# Mutations in a minibinder designed against a Thioalkalivibrio MarR family regulator

## The starting interface

The starting design was a 70-residue helical minibinder directed at a MarR family transcriptional regulator from Thioalkalivibrio. All structures and binding effects below were computed, not measured, and may be mistaken.

Target sequence: MPEATTQPEPLKTLPEETRLQALRLLAENPELTQRELADELGISLGATNYVLRALIDQGWVKAENFRKSHRKRAYLYLLTPAGLAEKLRVTRAFLALKQAKYRAIEQEIETLRRELREETGA

Starting binder sequence: DDEIYFLWALQRIRVLRKAARRARSREGIDRILDALDDLEKWIREKIKDPDYRRRALRRLRAARREVRAR

Structure prediction before any mutation:
Amino acid sequence: MPEATTQPEPLKTLPEETRLQALRLLAENPELTQRELADELGISLGATNYVLRALIDQGWVKAENFRKSHRKRAYLYLLTPAGLAEKLRVTRAFLALKQAKYRAIEQEIETLRRELREETGA
Amino acid sequence: DDEIYFLWALQRIRVLRKAARRARSREGIDRILDALDDLEKWIREKIKDPDYRRRALRRLRAARREVRAR
Repeated sequence: MPEATTQPEPLKTLPEETRLQALRLLAENPELTQRELADELGISLGATNYVLRALIDQGWVKAENFRKSHRKRAYLYLLTPAGLAEKLRVTRAFLALKQAKYRAIEQEIETLRRELREETGA
Repeated sequence: DDEIYFLWALQRIRVLRKAARRARSREGIDRILDALDDLEKWIREKIKDPDYRRRALRRLRAARREVRAR
């Protein structure tokens, strides 16, 4: 039956938009805590941990310890070169999708404006 | 891909600048300056496109100046 153990569905079924948003947030602020990232993503801390683990397992994010003043430890969640490449790829894909949607909306608005003009001006 | 290496360099520069703003010791600043030196060598070696390399080095030199002023 299904080779579910070879199907990375739980780790690979993350919505691309959620992955992109996480990658974008970490690219700008590698020092975000998991709690802060969860708040920005609008999801639970547990779900955030899952997202981060998936990104790390995929090789797109690397966790590093970085020394701060007062000798406090802080994790940095840095994008790897592969993670940056993925962020760029998905950003371009979403941009193209949004541009197509915007053009379709513009055309519909134009059609509606013409319809109103013809109905009321004629 | 030089665009990806450029973006990676900018990420590291940002991290080092933020670390310098929080550093409380001379040793911490010296480690950051060493890391910036290593990053400069990496940029010159890995980024072949002259425009991306020049832009990355400009950002790195600005960061080094800021760190030294600490």

The binder lay with its first helix across the target. Binder I4, L7 and W8 covered a largely nonpolar patch around target P81 and L84, while binder Q11 and R14 hydrogen-bonded to the backbone of target L79 and A27, respectively. Farther along, binder V15 met target P30 and binder A19 met target F66. Salt bridges joined binder E3, R12 and K18 to target R92, E64 and E31, respectively.

Each mutant was compared with the parent sequence, meaning the best design at that point. Mutations always refer to binder positions.

## The first helix and the adjoining loop

R24→I was predicted to be tolerated, and the parent was retained. Neither side chain at this loop position touched the target consistently. Binder K18 gained a hydrogen bond to the backbone of target E28, without evident benefit.

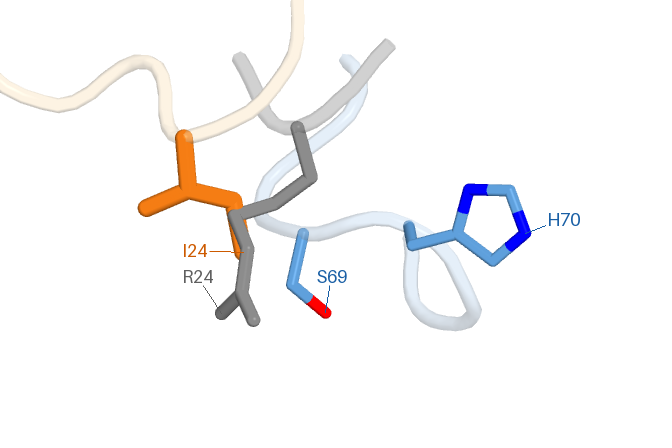
R24→I near target S69 and H70, with the old side chain in gray, the new one in orange and target residues in blue. These views use one predicted model apiece and draw its polar contacts as dashes; only those that persist from model to model count as bonds in the text.

L7→V was predicted to diminish binding. Leucine had rested against target L84, whereas the mutant could not be placed reliably. Valine is shorter and less favorable in helices, and either property may have mattered.

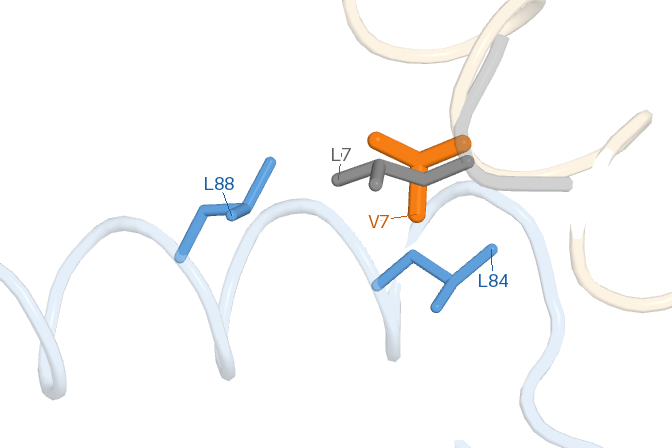
L7→V with target L84 and L88.

L16→V left predicted binding essentially unchanged and was not adopted. The same substitution thus fell on a position in the first helix where neither residue engaged the target, which probably explains its lack of effect.

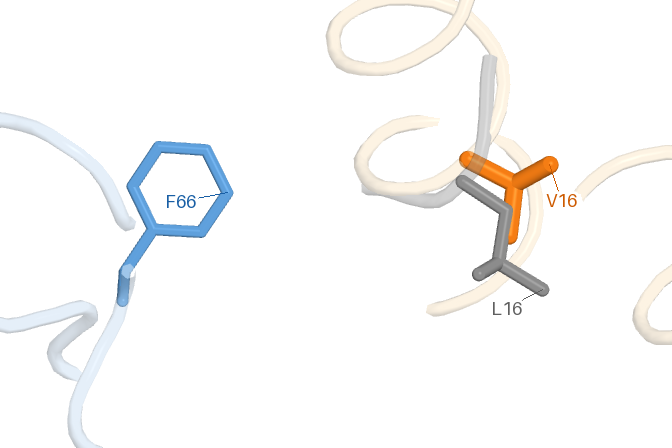
L16→V with target F66.

R12→D was predicted to be severely damaging. Arginine had formed a salt bridge with target E64, and no dependable binding mode emerged with aspartate. The charge reversal presumably replaced attraction with repulsion.

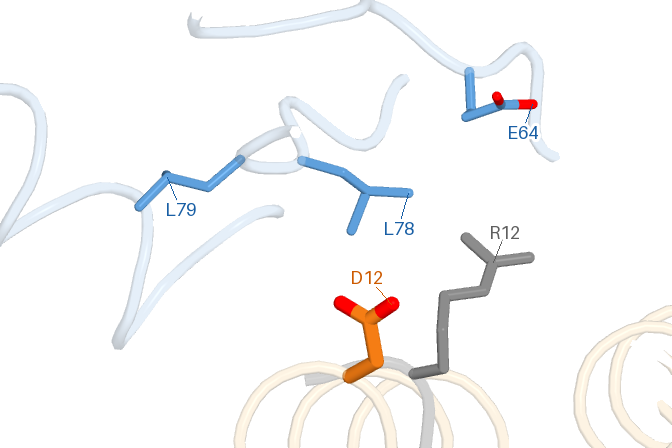
R12→D with target E64, L78 and L79.

K18→Q + G28→E + V67→I was predicted to boost binding and became the parent sequence. Binder Q18 lay against target E31, where lysine had made a salt bridge. Binder positions 28 and 67, in the second and third helices, stayed clear of the target before and after. The contacts did not explain the gain, and no single mutation could be credited.

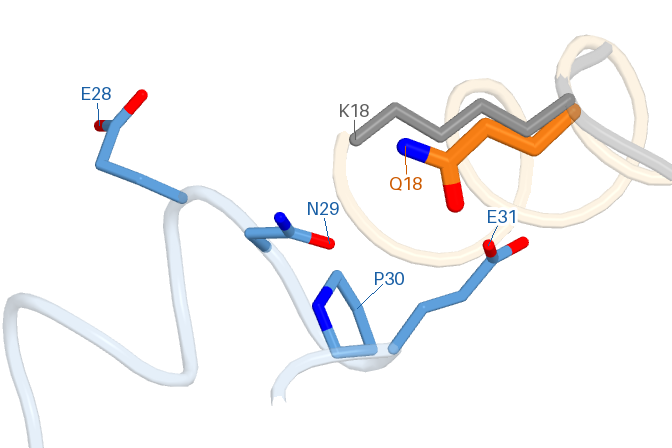
K18→Q with target E28, N29, P30 and E31.

## The center of the interface and its flanks

Q11→Y was predicted to be advantageous and was carried forward. Tyrosine kept the hydrogen bond to the backbone of target L79 and lay against target A27 and L79, whereas glutamine had leaned on target L78. The binder shifted: its Y5 reached target P81 and its W8 gained a hydrogen bond to the target L79 backbone. In exchange, binder E3 lost target L88 and R92, and binder I4 lost target L84. Combining a broad nonpolar ring with a hydrogen-bonding tip apparently outweighed these losses.

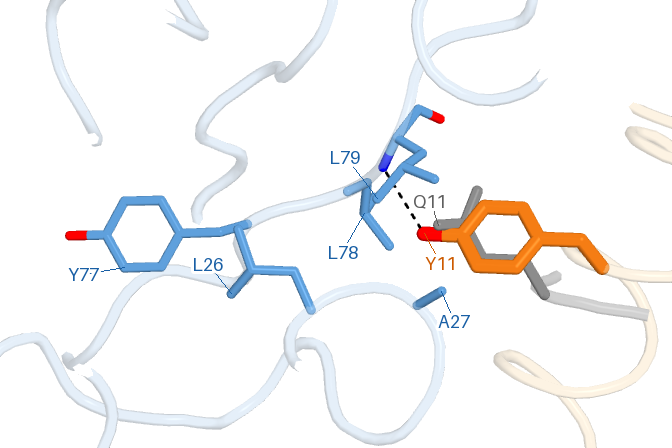
Q11→Y with target L26, A27, Y77, L78 and L79.

Y5→L + Y11→I + R31→D was predicted to diminish binding sharply. The mutant had no reliable placement. It lacked the tyrosine beside target P81 and the one bonded to target L79, and reversed a charge that had grazed target K68 and S69. Isoleucine cannot make a side-chain hydrogen bond, but its share of the loss was not isolated.

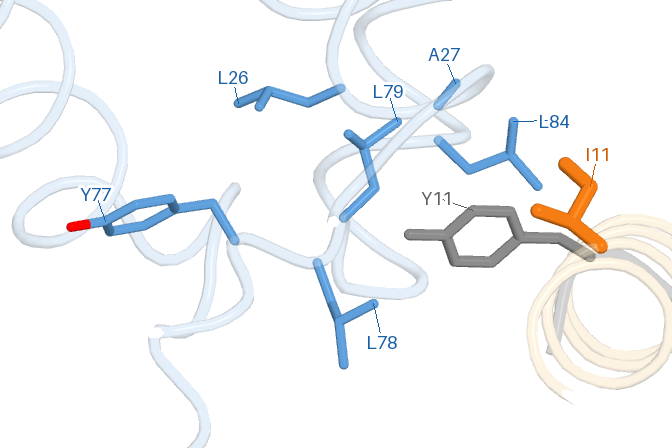
Y11→I with target L26, A27, Y77, L78, L79 and L84.

For R12→N + R14→F + R22→W, the predicted damage was also severe, and the complex was poorly defined. In the parent, binder R14 had bonded to the backbone of target A27, while binder R12 only skimmed target E64 and L78, and binder R22 skimmed target E31. Removing three positive charges beside an acidic surface may have been costly.

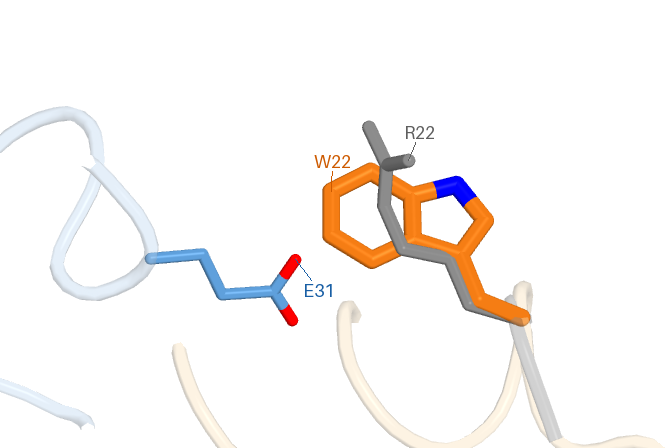
R22→W with target E31, the mutant superimposed on the earlier design's pose.

V15→E was predicted to be damaging. Glutamate preserved valine's contact with target P30 and added target L78, while binder R22 settled against target E31. The extra contacts probably could not offset the cost of placing a carboxylate among nonpolar side chains.

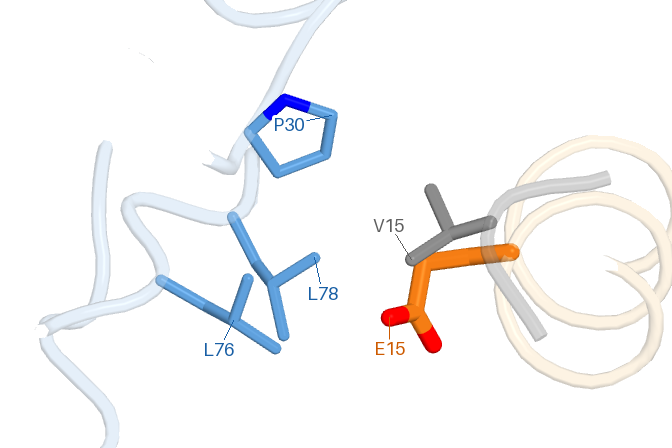
V15→E with target P30, L76 and L78.

Y5→V + L7→A + R14→M was predicted to be highly damaging, and the binder's position became uncertain. The mutations shrank the side chain at target P81, trimmed one that now only brushed target L84 and L88, and removed the hydrogen-bond donor for target A27. Their effects could not be separated.

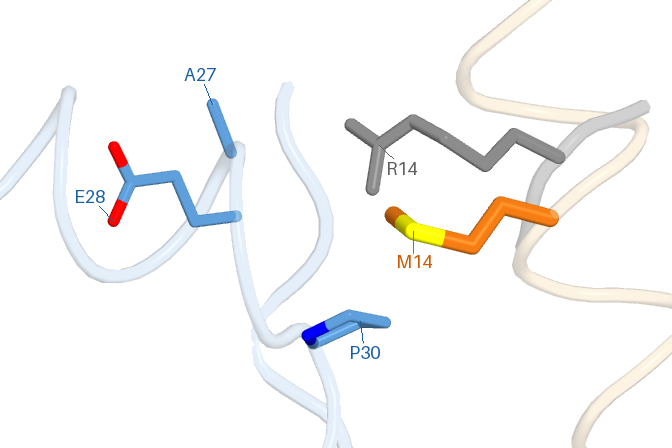
R14→M with target A27, E28 and P30.

Y11→S was predicted to diminish binding greatly. Serine made no lasting contact where tyrosine had engaged target A27 and L79, and binder W8 lost target L84. Binder R12 regained its salt bridge with target E64 and binder A19 touched target F66, without compensating. A hydroxyl on so short a side chain presumably could not reach the target backbone.

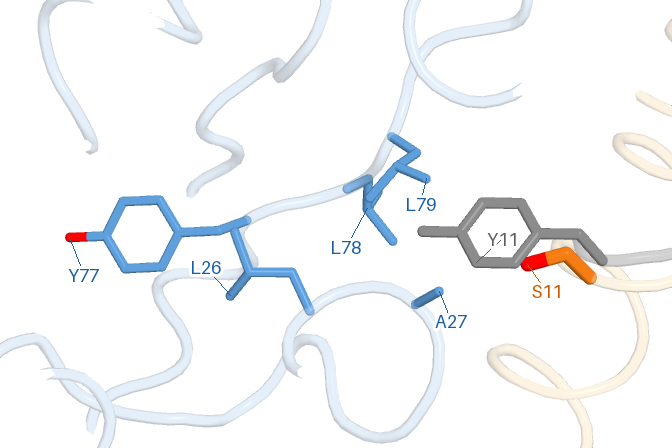
Y11→S with target L26, A27, Y77, L78 and L79.

With W8→H, binding was predicted to diminish. Histidine still met target T80 and P81 but lost both target L84 and the hydrogen bond to target L79, suggesting that the smaller ring could not span the site. New contacts from binder A19 to target F66 and from binder E28 to target R67 did not make up the difference.

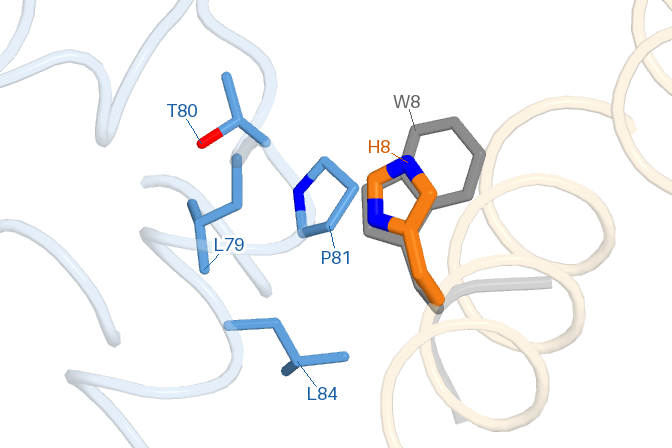
W8→H with target L79, T80, P81 and L84.

R12→L + R14→K + Q18→L was predicted to be strongly damaging. No credible arrangement of the complex was obtained. Leucines replaced polar residues lying loosely against target E64 and E28, and lysine replaced the arginine bonded to target A27. Retaining the charge at binder position 14 was not enough in this combination.

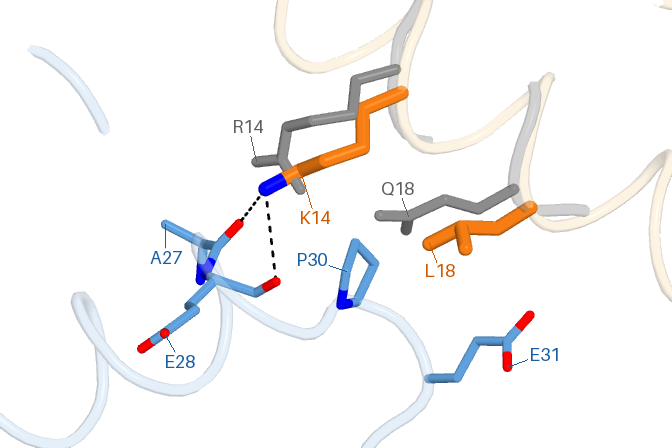
R14→K + Q18→L with target A27, E28, P30 and E31.

F6→L + W8→Y + E28→D was predicted to diminish binding. Binder Y8 covered target T80, P81 and L84 as tryptophan had but, like histidine, lacked the hydrogen bond to target L79. Binder position 6 remained out of contact, binder D28 grazed target S69 and H70, and binder R12 approached the like-charged target K62. The missing bond was a plausible but unproven cause.

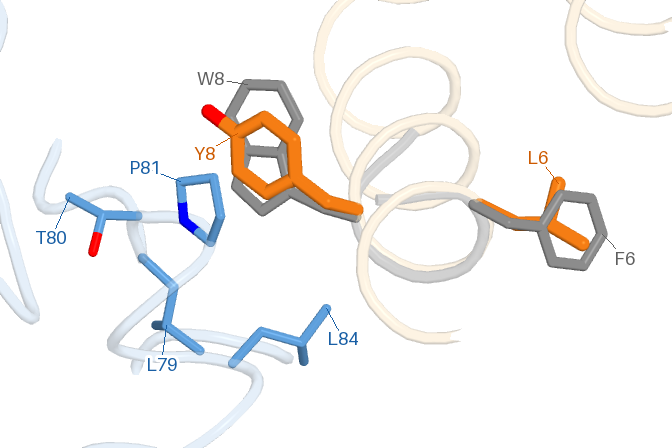
W8→Y + F6→L with target L79, T80, P81 and L84.

## From the center toward the target's strands

Y11→V + R14→H + A19→M was predicted to be damaging. Binder V11 scarcely reached target A27 and binder H14 made no persistent contact, so both positions lost their bonds to the target backbone. Binder M19 reached target F66, which the parent's alanine had not. Binder R12 paired with target E64, and binder E27 engaged target S69 and H70. The central losses appeared to dominate.

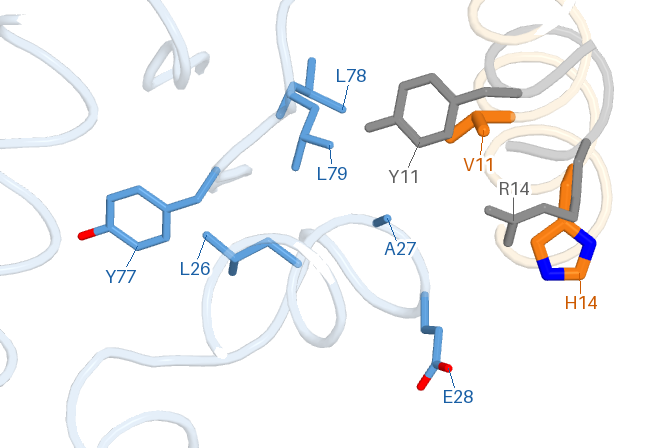
Y11→V + R14→H with target L26, A27, E28, Y77, L78 and L79.

Y11→R + E28→S + I32→L was predicted to diminish binding drastically, leaving no well-defined complex. In the parent's second helix, E28 had been out of contact and I32 had only brushed target F66. Replacing the tyrosine at target A27 and L79 with a flexible, charged residue was therefore the likeliest cause, although it was not tested alone.

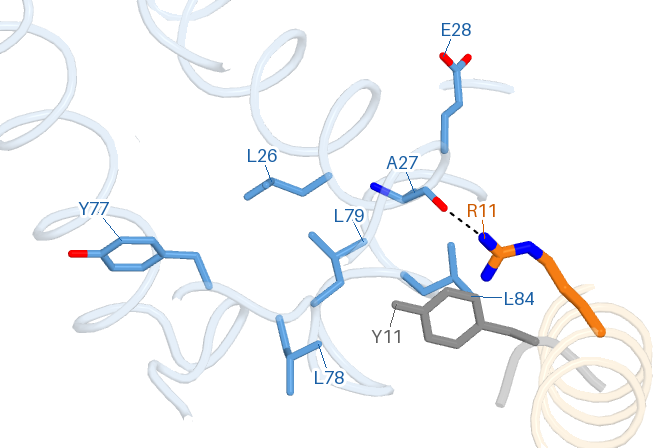
Y11→R with target L26, A27, E28, Y77, L78, L79 and L84.

A19→L was predicted to boost binding and became the new parent. Alanine had made no consistent contact, whereas leucine nestled against target E31, F66 and L76, and binder R12 recovered its salt bridge with target E64. The larger side chain probably filled a mostly hydrophobic space, consistent with methionine having reached target F66.

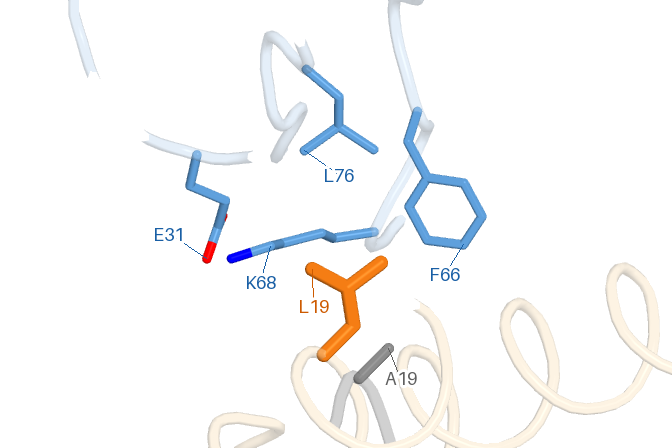
A19→L with target E31, F66, K68 and L76.

Y11→H was predicted to be very damaging. Histidine still touched target A27 but lost target L79 and its backbone hydrogen bond. Binder E28 gained a salt bridge with target R67 and binder R31 bonded to the backbone of target F66, yet neither rescued the mutant. Aromaticity without tyrosine's reach was apparently insufficient.

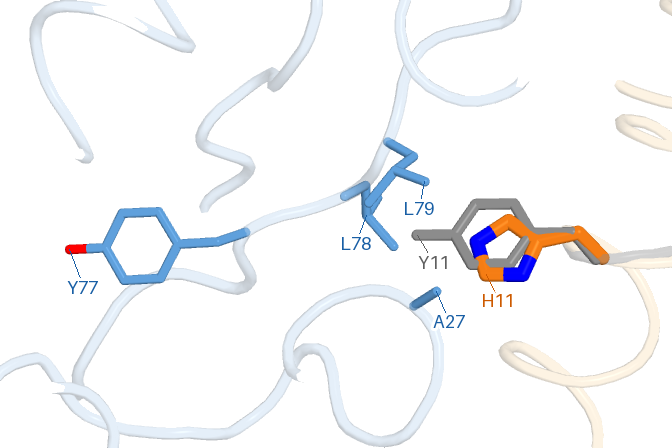
Y11→H with target A27, Y77, L78 and L79.

Q18→K, which restored the starting residue, was predicted to be tolerated, and the parent was kept. Both side chains bonded to the backbone of target E28 and rested on target P30, so they appeared interchangeable here. An added main-chain hydrogen bond between binder E28 and target K68 brought no clear advantage.

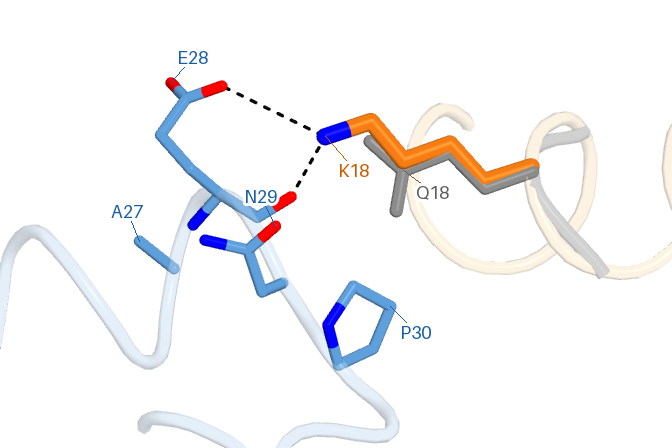
Q18→K with target A27, E28, N29 and P30.

## The complete interface

The best design carried Q11→Y + K18→Q + A19→L + G28→E + V67→I. It was predicted to bind far better than the starting design, with a confidently modelled interface.

Final binder sequence: DDEIYFLWALYRIRVLRQLARRARSREEIDRILDALDDLEKWIREKIKDPDYRRRALRRLRAARREIRAR

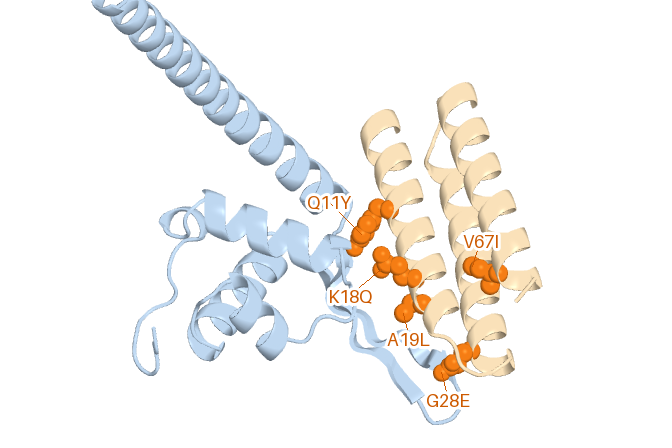
The final complex, with the target in pale blue, the binder in pale orange and side chains that differ from the start as orange spheres.

The predictions favored a first helix anchored by binder W8 and Y11, large aromatic residues that each buried nonpolar surface and hydrogen-bonded to the backbone of target L79. Nonpolar side chains suited both flanks: binder I4 and Y5 at target P81, binder V15 at target P30 and L78, and binder L19 at target F66 and L76. Arginine was favored at binder position 12, opposite target E64, and apparently at position 14, beside the target A27 backbone, although R14 was only mutated in combinations. Binder position 18 accepted glutamine or lysine. At the rim, binder R22 paired with target E31 and the second helix met the target stretch from F66 to K72, but added contacts there never offset central losses.

The predictions argued against acidic residues at binder positions 12 and 15, against shortening L7, and above all against replacing W8 or Y11 with side chains that fail to bond to the backbone of target L79.